Scientist: The surface our binder covers is a patch of strands and loops on a SpoVG family protein from Bacillota. The target is MATKQSENGQKKKAPAFSAKIDALCDTGSSTKAFASVCISGRFVVRDIAVMEGKNGLFARMPCRSYQDRHGNTHYSDTFFPLNANDRTAINEAVLSAYQQELEQSEAEGLDESEDASEGMAPQM

The starting design, a three-helix minibinder, is SSATRHNVIGTIYFIIEQIEEVKDEKKREKALAVADKQLDKAENASDDDDILADILLKAIAETVAILDS

Predicted starting complex, target first:
């Protein structure tokens, strides 16, 4: 890959979505984390949740309830994309931040000790 | 997509909640009629995101125009 970094390190445009994990949640909960997303470097949406669903992890947007005209309660997002590309991009940003947070946490917590990583037959 | 329809419908309900707090009864009734029409459109529209977004934007613009009149 190109090693000249003088132009890569100063791109002026902010990404459409940039995510940060604000808190990790207890193991065993379907809510795994809470995140914030910065939009184009100018607006922040908080209280996005990383959730475990049937098809794996997804980002749940902040939401609140309302009652429909029949008296039934529903939940609707207070922030949401109006197209599939933005929906995918927000999910990917949040889930990527979550994966990085998990990898950082594991690397700092336990991988200092030499586990028997060489106990298996080497491929030489 | 059906997620967009769900959220457009819910946002129109949030708009209705705000309209119901309007003190001017004539403006309130007129704005509610507009919001109800757009809600019905959202419930019956295809899942096309552009169609759904247009319904939401009309609900916002037309109710604001009434309330600012």

Colleague: Its first helix lies along the target's Arg64, Tyr66 and Ser76, its second meets Arg69, and its third reaches Leu82. Every structure and outcome we discuss is computed, not measured.

Scientist: Help me understand how Tyr13→Thr + Phe14→Val + Ala53→Ser in the binder affects recognition of the target.

Colleague: Predicted recognition suffers. In helix 1, Thr13 loses tyrosine's contacts with the target's Tyr66, Asp68 and Arg69, while Val14 trades Arg64, Tyr66 and Ser76 for Thr78. Ser53 still meets Leu82. The binder shifts toward the target's Phe43, apparently without making up for the lost rings.

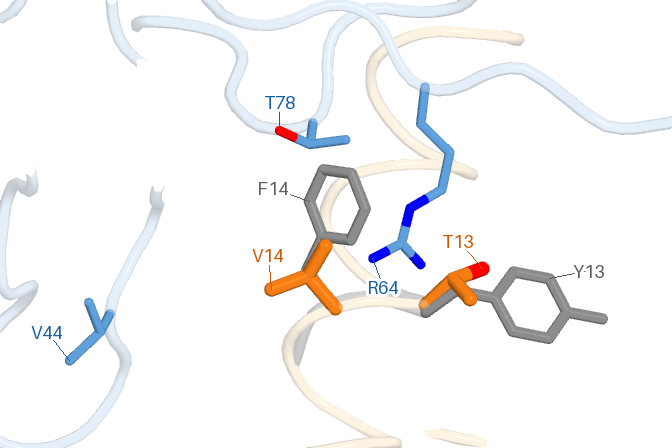
Phe14→Val and Tyr13→Thr near the target's Val44, Arg64 and Thr78, with old side chains gray, new ones orange and target residues blue. Here and below, any dashes link polar atoms that lie close in one sampled model; the text follows the consensus of the predictions, so the two can differ.

Scientist: Tell me if Ser1→Asp + Leu39→Arg + Glu43→Met compromises binding.

Colleague: Yes, severely, in the prediction. The binder's Ser1 loses its hydrogen bond to the target's Arg87, helix 2 positions 39 and 43 let go of Arg69, and the pose moves. Adding positive charge and removing negative charge near that arginine may contribute.

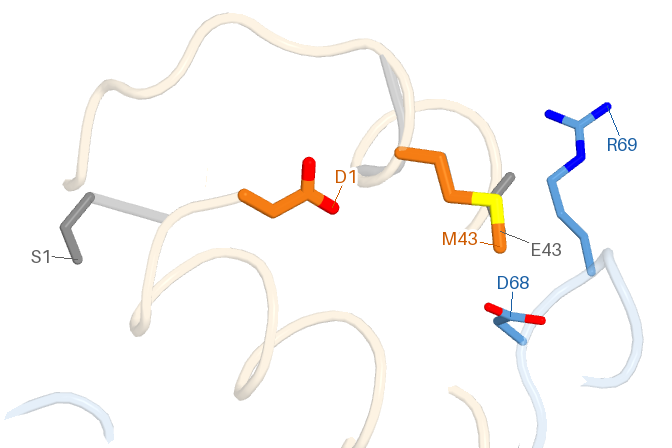
Ser1→Asp and Glu43→Met, with the target's Asp68 and Arg69.

Scientist: How does Thr4→Pro + Phe14→Tyr + Asp49→Gly look for binding?

Colleague: Very poor; modelled binding deteriorates sharply. Pro4 touches the target's Leu82 and Arg87 but cannot supply threonine's hydrogen bond. Tyr14 keeps only Arg64, and Gly49, in helix 3, hardly reaches Leu82. Proline and glycine can also destabilise helices.

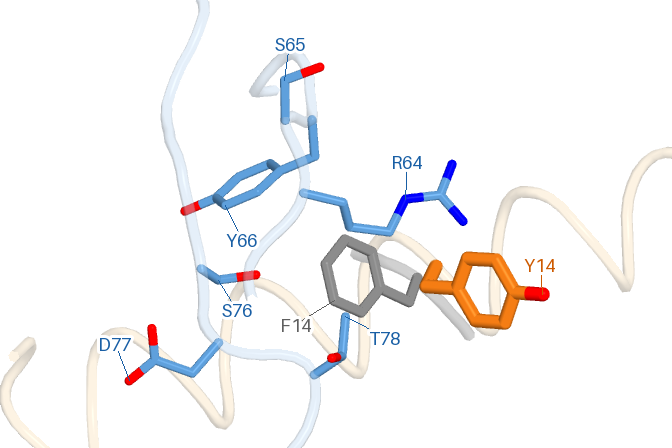
Phe14→Tyr beside the target's Arg64, Tyr66 and Ser76.

Scientist: I only have budget for variants that improve binding. Does Asn7→Trp + Ile9→Gln + Phe14→Tyr qualify?

Colleague: It doesn't; predicted binding drops steeply, and the binder has no reliable placement. In the parent, our best design so far, Asn7 hydrogen-bonds to the target's Ser76 and Asp77, which a bulky tryptophan may be unable to copy. Ile9 only grazes Tyr66, but Phe14 is well engaged, so the blame is uncertain.

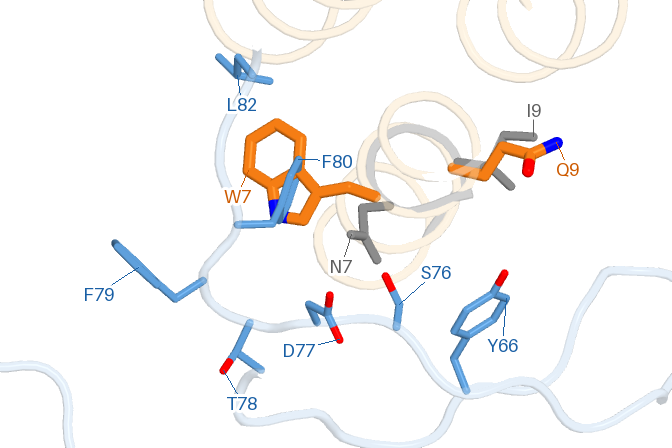
Asn7→Trp and Ile9→Gln on the earlier pose, near the target's Tyr66, Ser76, Asp77 and Phe80.

Scientist: What does Val8→Phe + Leu39→Glu do to recognition?

Colleague: Modelled recognition suffers badly, although the new contacts look attractive. Phe8 in helix 1 rests against the target's Phe80 and Leu82, and Glu39 turns a packing contact with Arg69 into a salt bridge. The binder's Ser1 and Asp49 lose their partners, but the contacts don't readily explain so large a fall.

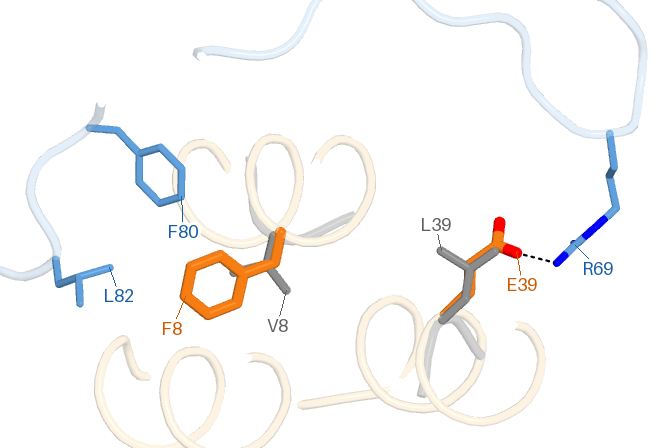
Val8→Phe and Leu39→Glu with the target's Arg69, Phe80 and Leu82.

Scientist: Does Ser1→Tyr + Asn7→Ile + Asp49→Trp compromise binding?

Colleague: Yes, heavily, according to the prediction, which finds no convincing pose. Isoleucine lacks the amide that Asn7 offers the target's Ser76 and Asp77. Large rings also replace small residues facing its Arg87, Leu82 and Asn83, so crowding is another possibility.

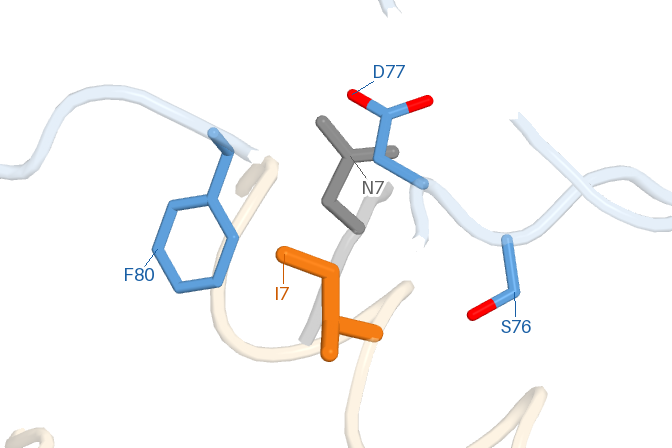
Asn7→Ile beside the target's Ser76, Asp77 and Phe80.

Scientist: How does Tyr13→Gln + Phe14→Ser look?

Colleague: Poor; expected binding falls a long way, and the binder sits differently. Gln13 finds no lasting partner, and Ser14 just brushes the target's Val44 and Arg64. These polar replacements probably lack the broad faces that the rings lay against Tyr66 and its neighbours.

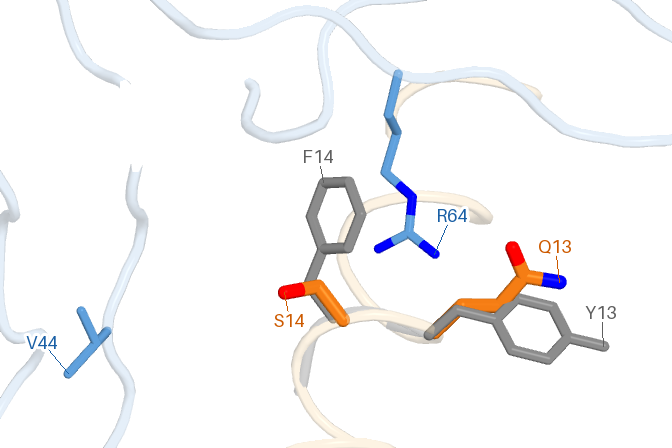
Phe14→Ser and Tyr13→Gln near the target's Val44 and Arg64.

Scientist: Does His6→Asp + Ile9→Asp earn a place in my budget?

Colleague: It doesn't; computed binding goes far down. Asp6 loses histidine's hydrogen bond to the backbone of the target's Tyr75, while position 9 stays marginal beside Tyr66. The binder's Ser1, Asn7 and Asp49 lose contacts too. Aspartate normally cannot donate that bond, and neighbouring acids may strain helix 1.

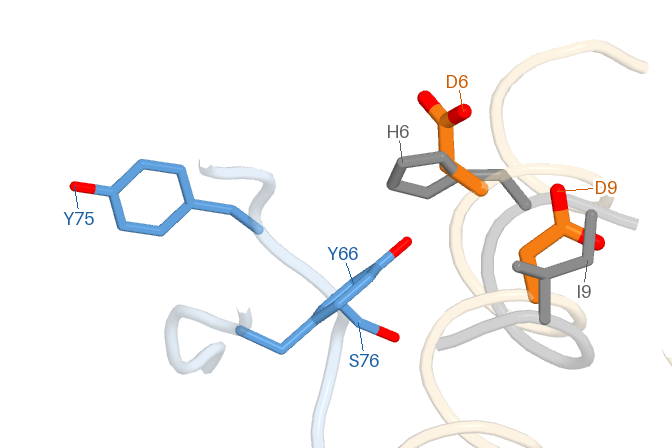
His6→Asp and Ile9→Asp beside the target's Tyr66, Tyr75 and Ser76.

Scientist: How is recognition affected by Phe14→Ser + Asp54→Asn?

Colleague: It suffers greatly in the prediction, with no dependable pose. The binder's Asp54, in helix 3, has no regular target partner, so I suspect the loss of Phe14's ring against the target's Arg64, Tyr66 and Ser76. An effect on the binder's fold remains possible.

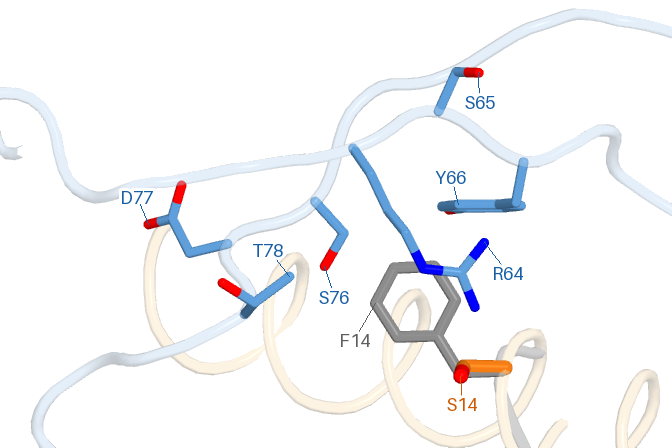
Phe14→Ser on the earlier pose, near the target's Arg64, Tyr66 and Ser76.

Scientist: Tell me whether Glu17→Tyr + Ala53→Ile compromises binding.

Colleague: Yes, predicted binding is much weaker, and the placement is uncertain. Tyrosine removes the charge behind helix 1's salt bridge to the target's Arg64. Isoleucine adds branched bulk where alanine already meets its Leu82. Either could matter.

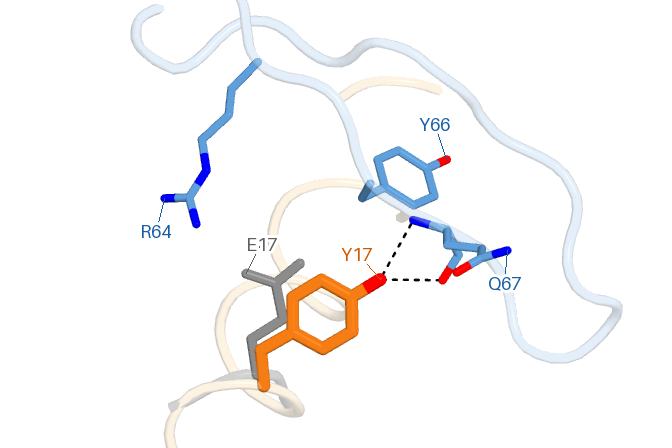
Glu17→Tyr beside the target's Arg64, Tyr66 and Gln67.

Scientist: How does Asp40→Arg + Glu43→Asp + Leu56→Trp look for binding?

Colleague: Promising: modelled binding improves, and this becomes the parent. In helix 3, Leu56 only skims the target's Phe80, whereas Trp56 nestles among Pro15, Phe79, Phe80, Pro81 and Leu82 and hydrogen-bonds to the Phe80 backbone. A large ring with a donor seems suited to these hydrophobic loops, though it isn't tested alone.

Scientist: What happens to the charges?

Colleague: Asp43 takes over Asp40's salt bridge to the target's Arg69, and Arg40 sits against that arginine despite their like charges. The pose shifts, with the binder's His6 gaining packing against His74 and Ser76, while Ser1, Thr4 and Asn7 give up hydrogen bonds.

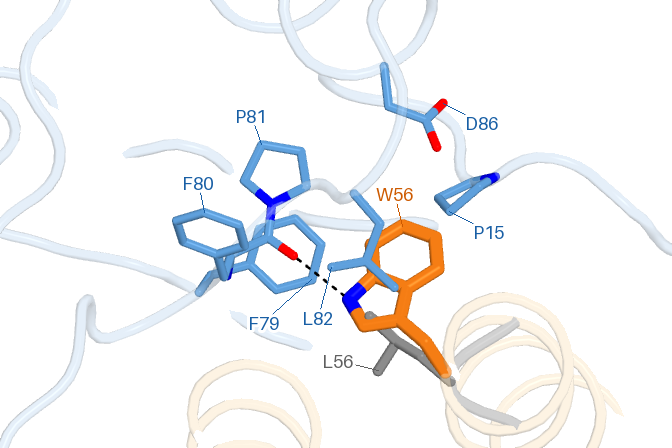
Leu56→Trp among the target's Pro15, Phe79, Phe80, Pro81 and Leu82.

Scientist: On my budget, does Glu17→Leu + Asp68→Glu qualify?

Colleague: No; predicted binding plunges, leaving no trustworthy pose. Both mutations alter the new parent's salt bridges: Glu17 to the target's Arg64, and Asp68, in helix 3, to its Arg42. Leucine removes a charge while glutamate only extends one, so I lean toward position 17 as the cause.

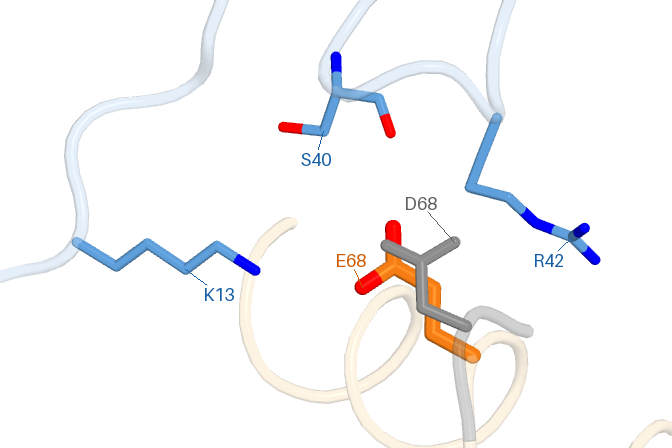
Asp68→Glu near the target's Lys13, Ser40 and Arg42.

Scientist: Help me understand the effect of Ile19→Val + Asp43→Gln + Leu57→Ala on recognition.

Colleague: Computed recognition suffers. Val19 in helix 1 still touches the target's Phe43, Gln43 meets Arg69 without a salt bridge, and Ala57 in helix 3 loses leucine's contact with Lys12. The binder's Tyr13 gains a hydrogen bond to the target's Gln67 backbone, but His6 loses its hold on Tyr75 and Ser76.

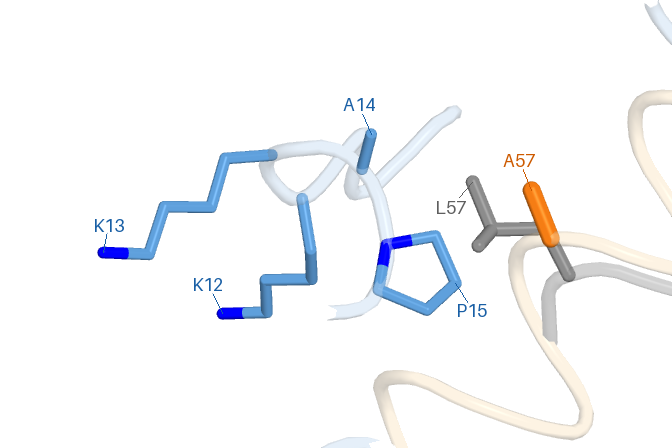
Leu57→Ala beside the target's Lys12 through Pro15.

Scientist: Does Asp43→Glu + Leu57→Ala compromise binding?

Colleague: It doesn't; it strengthens predicted binding, and both mutations carry forward. Yet the restored Glu43 scarcely reaches the target's Arg69, and Ala57 again leaves Lys12, so the contacts don't explain the gain. Since both variants contain Ala57, the previous setback more likely involves Val19 or Gln43.

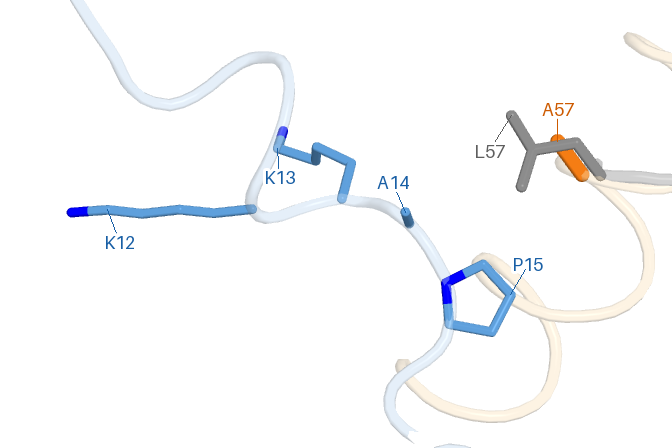
Leu57→Ala near the target's Lys12, Lys13, Ala14 and Pro15.

Scientist: How does Phe14→Tyr + Leu67→Phe + Asp68→Tyr look?

Colleague: Very poor; expected binding collapses, with no settled placement. In this parent, Phe14 sits among the target's Ile39, Phe43, Val44, Val45, Thr78 and Phe79, a largely hydrophobic site where a hydroxyl may be unwelcome. Phe67 also enlarges a residue already against the target's Arg42 and Phe43, and Tyr68 cannot keep the Arg42 salt bridge.

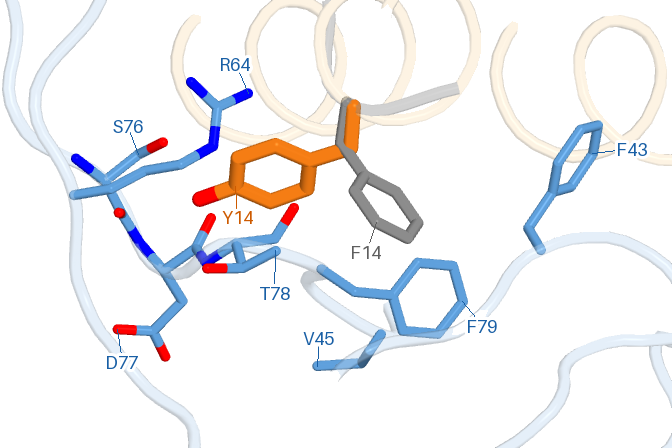
Phe14→Tyr on the earlier pose, near the target's Phe43, Val45, Thr78 and Phe79.

Scientist: Would Tyr13→Arg + Glu43→Asp qualify for my budget?

Colleague: It wouldn't; modelled binding goes down sharply. Arg13 loses tyrosine's packing against the target's Tyr66 and Asp68 and its hydrogen bond to the Arg69 backbone. Asp43 finds no stable partner this time, and the binder's His6 and Ile9 shed contacts. An earlier parent accommodates Asp43, which points toward Arg13, perhaps repelled by nearby target arginines.

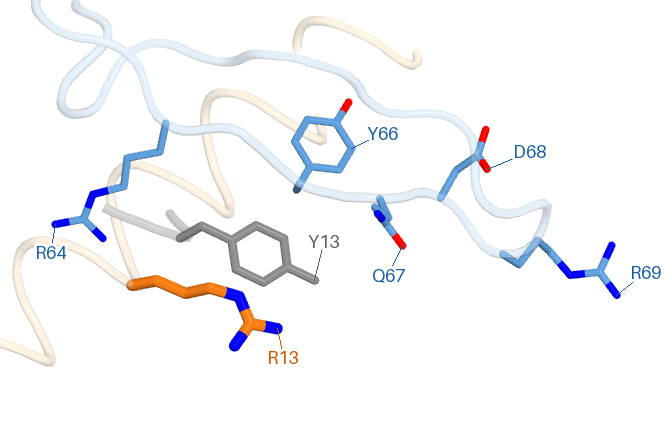
Tyr13→Arg beside the target's Arg64, Tyr66, Asp68 and Arg69.

Scientist: Which design comes out best overall?

Colleague: The one carrying Asp40→Arg + Leu56→Trp + Leu57→Ala, with Glu43 back in place. Its predicted binding is far better than the start's, and its modelled interface is confident. The sequence is SSATRHNVIGTIYFIIEQIEEVKDEKKREKALAVADKQLRKAENASDDDDILADIWAKAIAETVAILDS

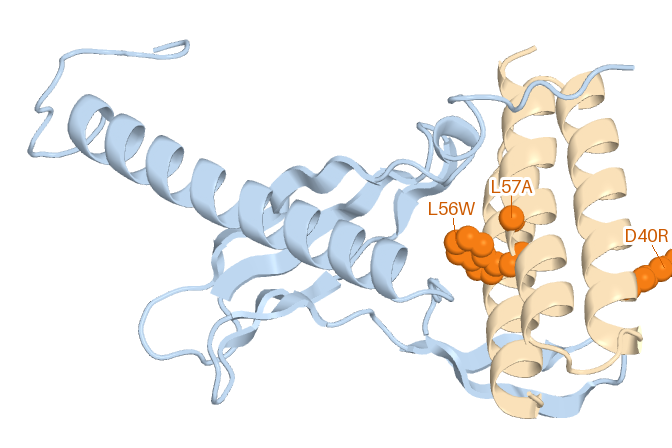
The final complex, with the target pale blue, the binder pale orange and side chains differing from the start as orange spheres.

Scientist: So what does this target want from a binder?

Colleague: The predictions favor aromatic anchors: Trp56 against the target's Pro15 and Phe79 through Leu82, Phe14 in the hydrophobic site around Phe43 and Phe79, and Tyr13 across Tyr66 and Asp68. The binder's Ile15, Ile19, Ile60, Val64 and Leu67 add nonpolar packing, while His6, Thr11 and Gln18 hydrogen-bond to the target's backbone.

They also favor acids facing the target's arginines: Glu17 for Arg64, Asp36 for Arg69 and Asp68 for Arg42. An extra salt bridge is no guarantee of improvement, though. They disfavor variants that replace the rings at binder positions 13 and 14, even Phe14 with tyrosine, neutralise Glu17, put acids at 6 and 9, or make Asn7 large and hydrophobic. Because the mutations come in groups, each of these position-level preferences is an inference.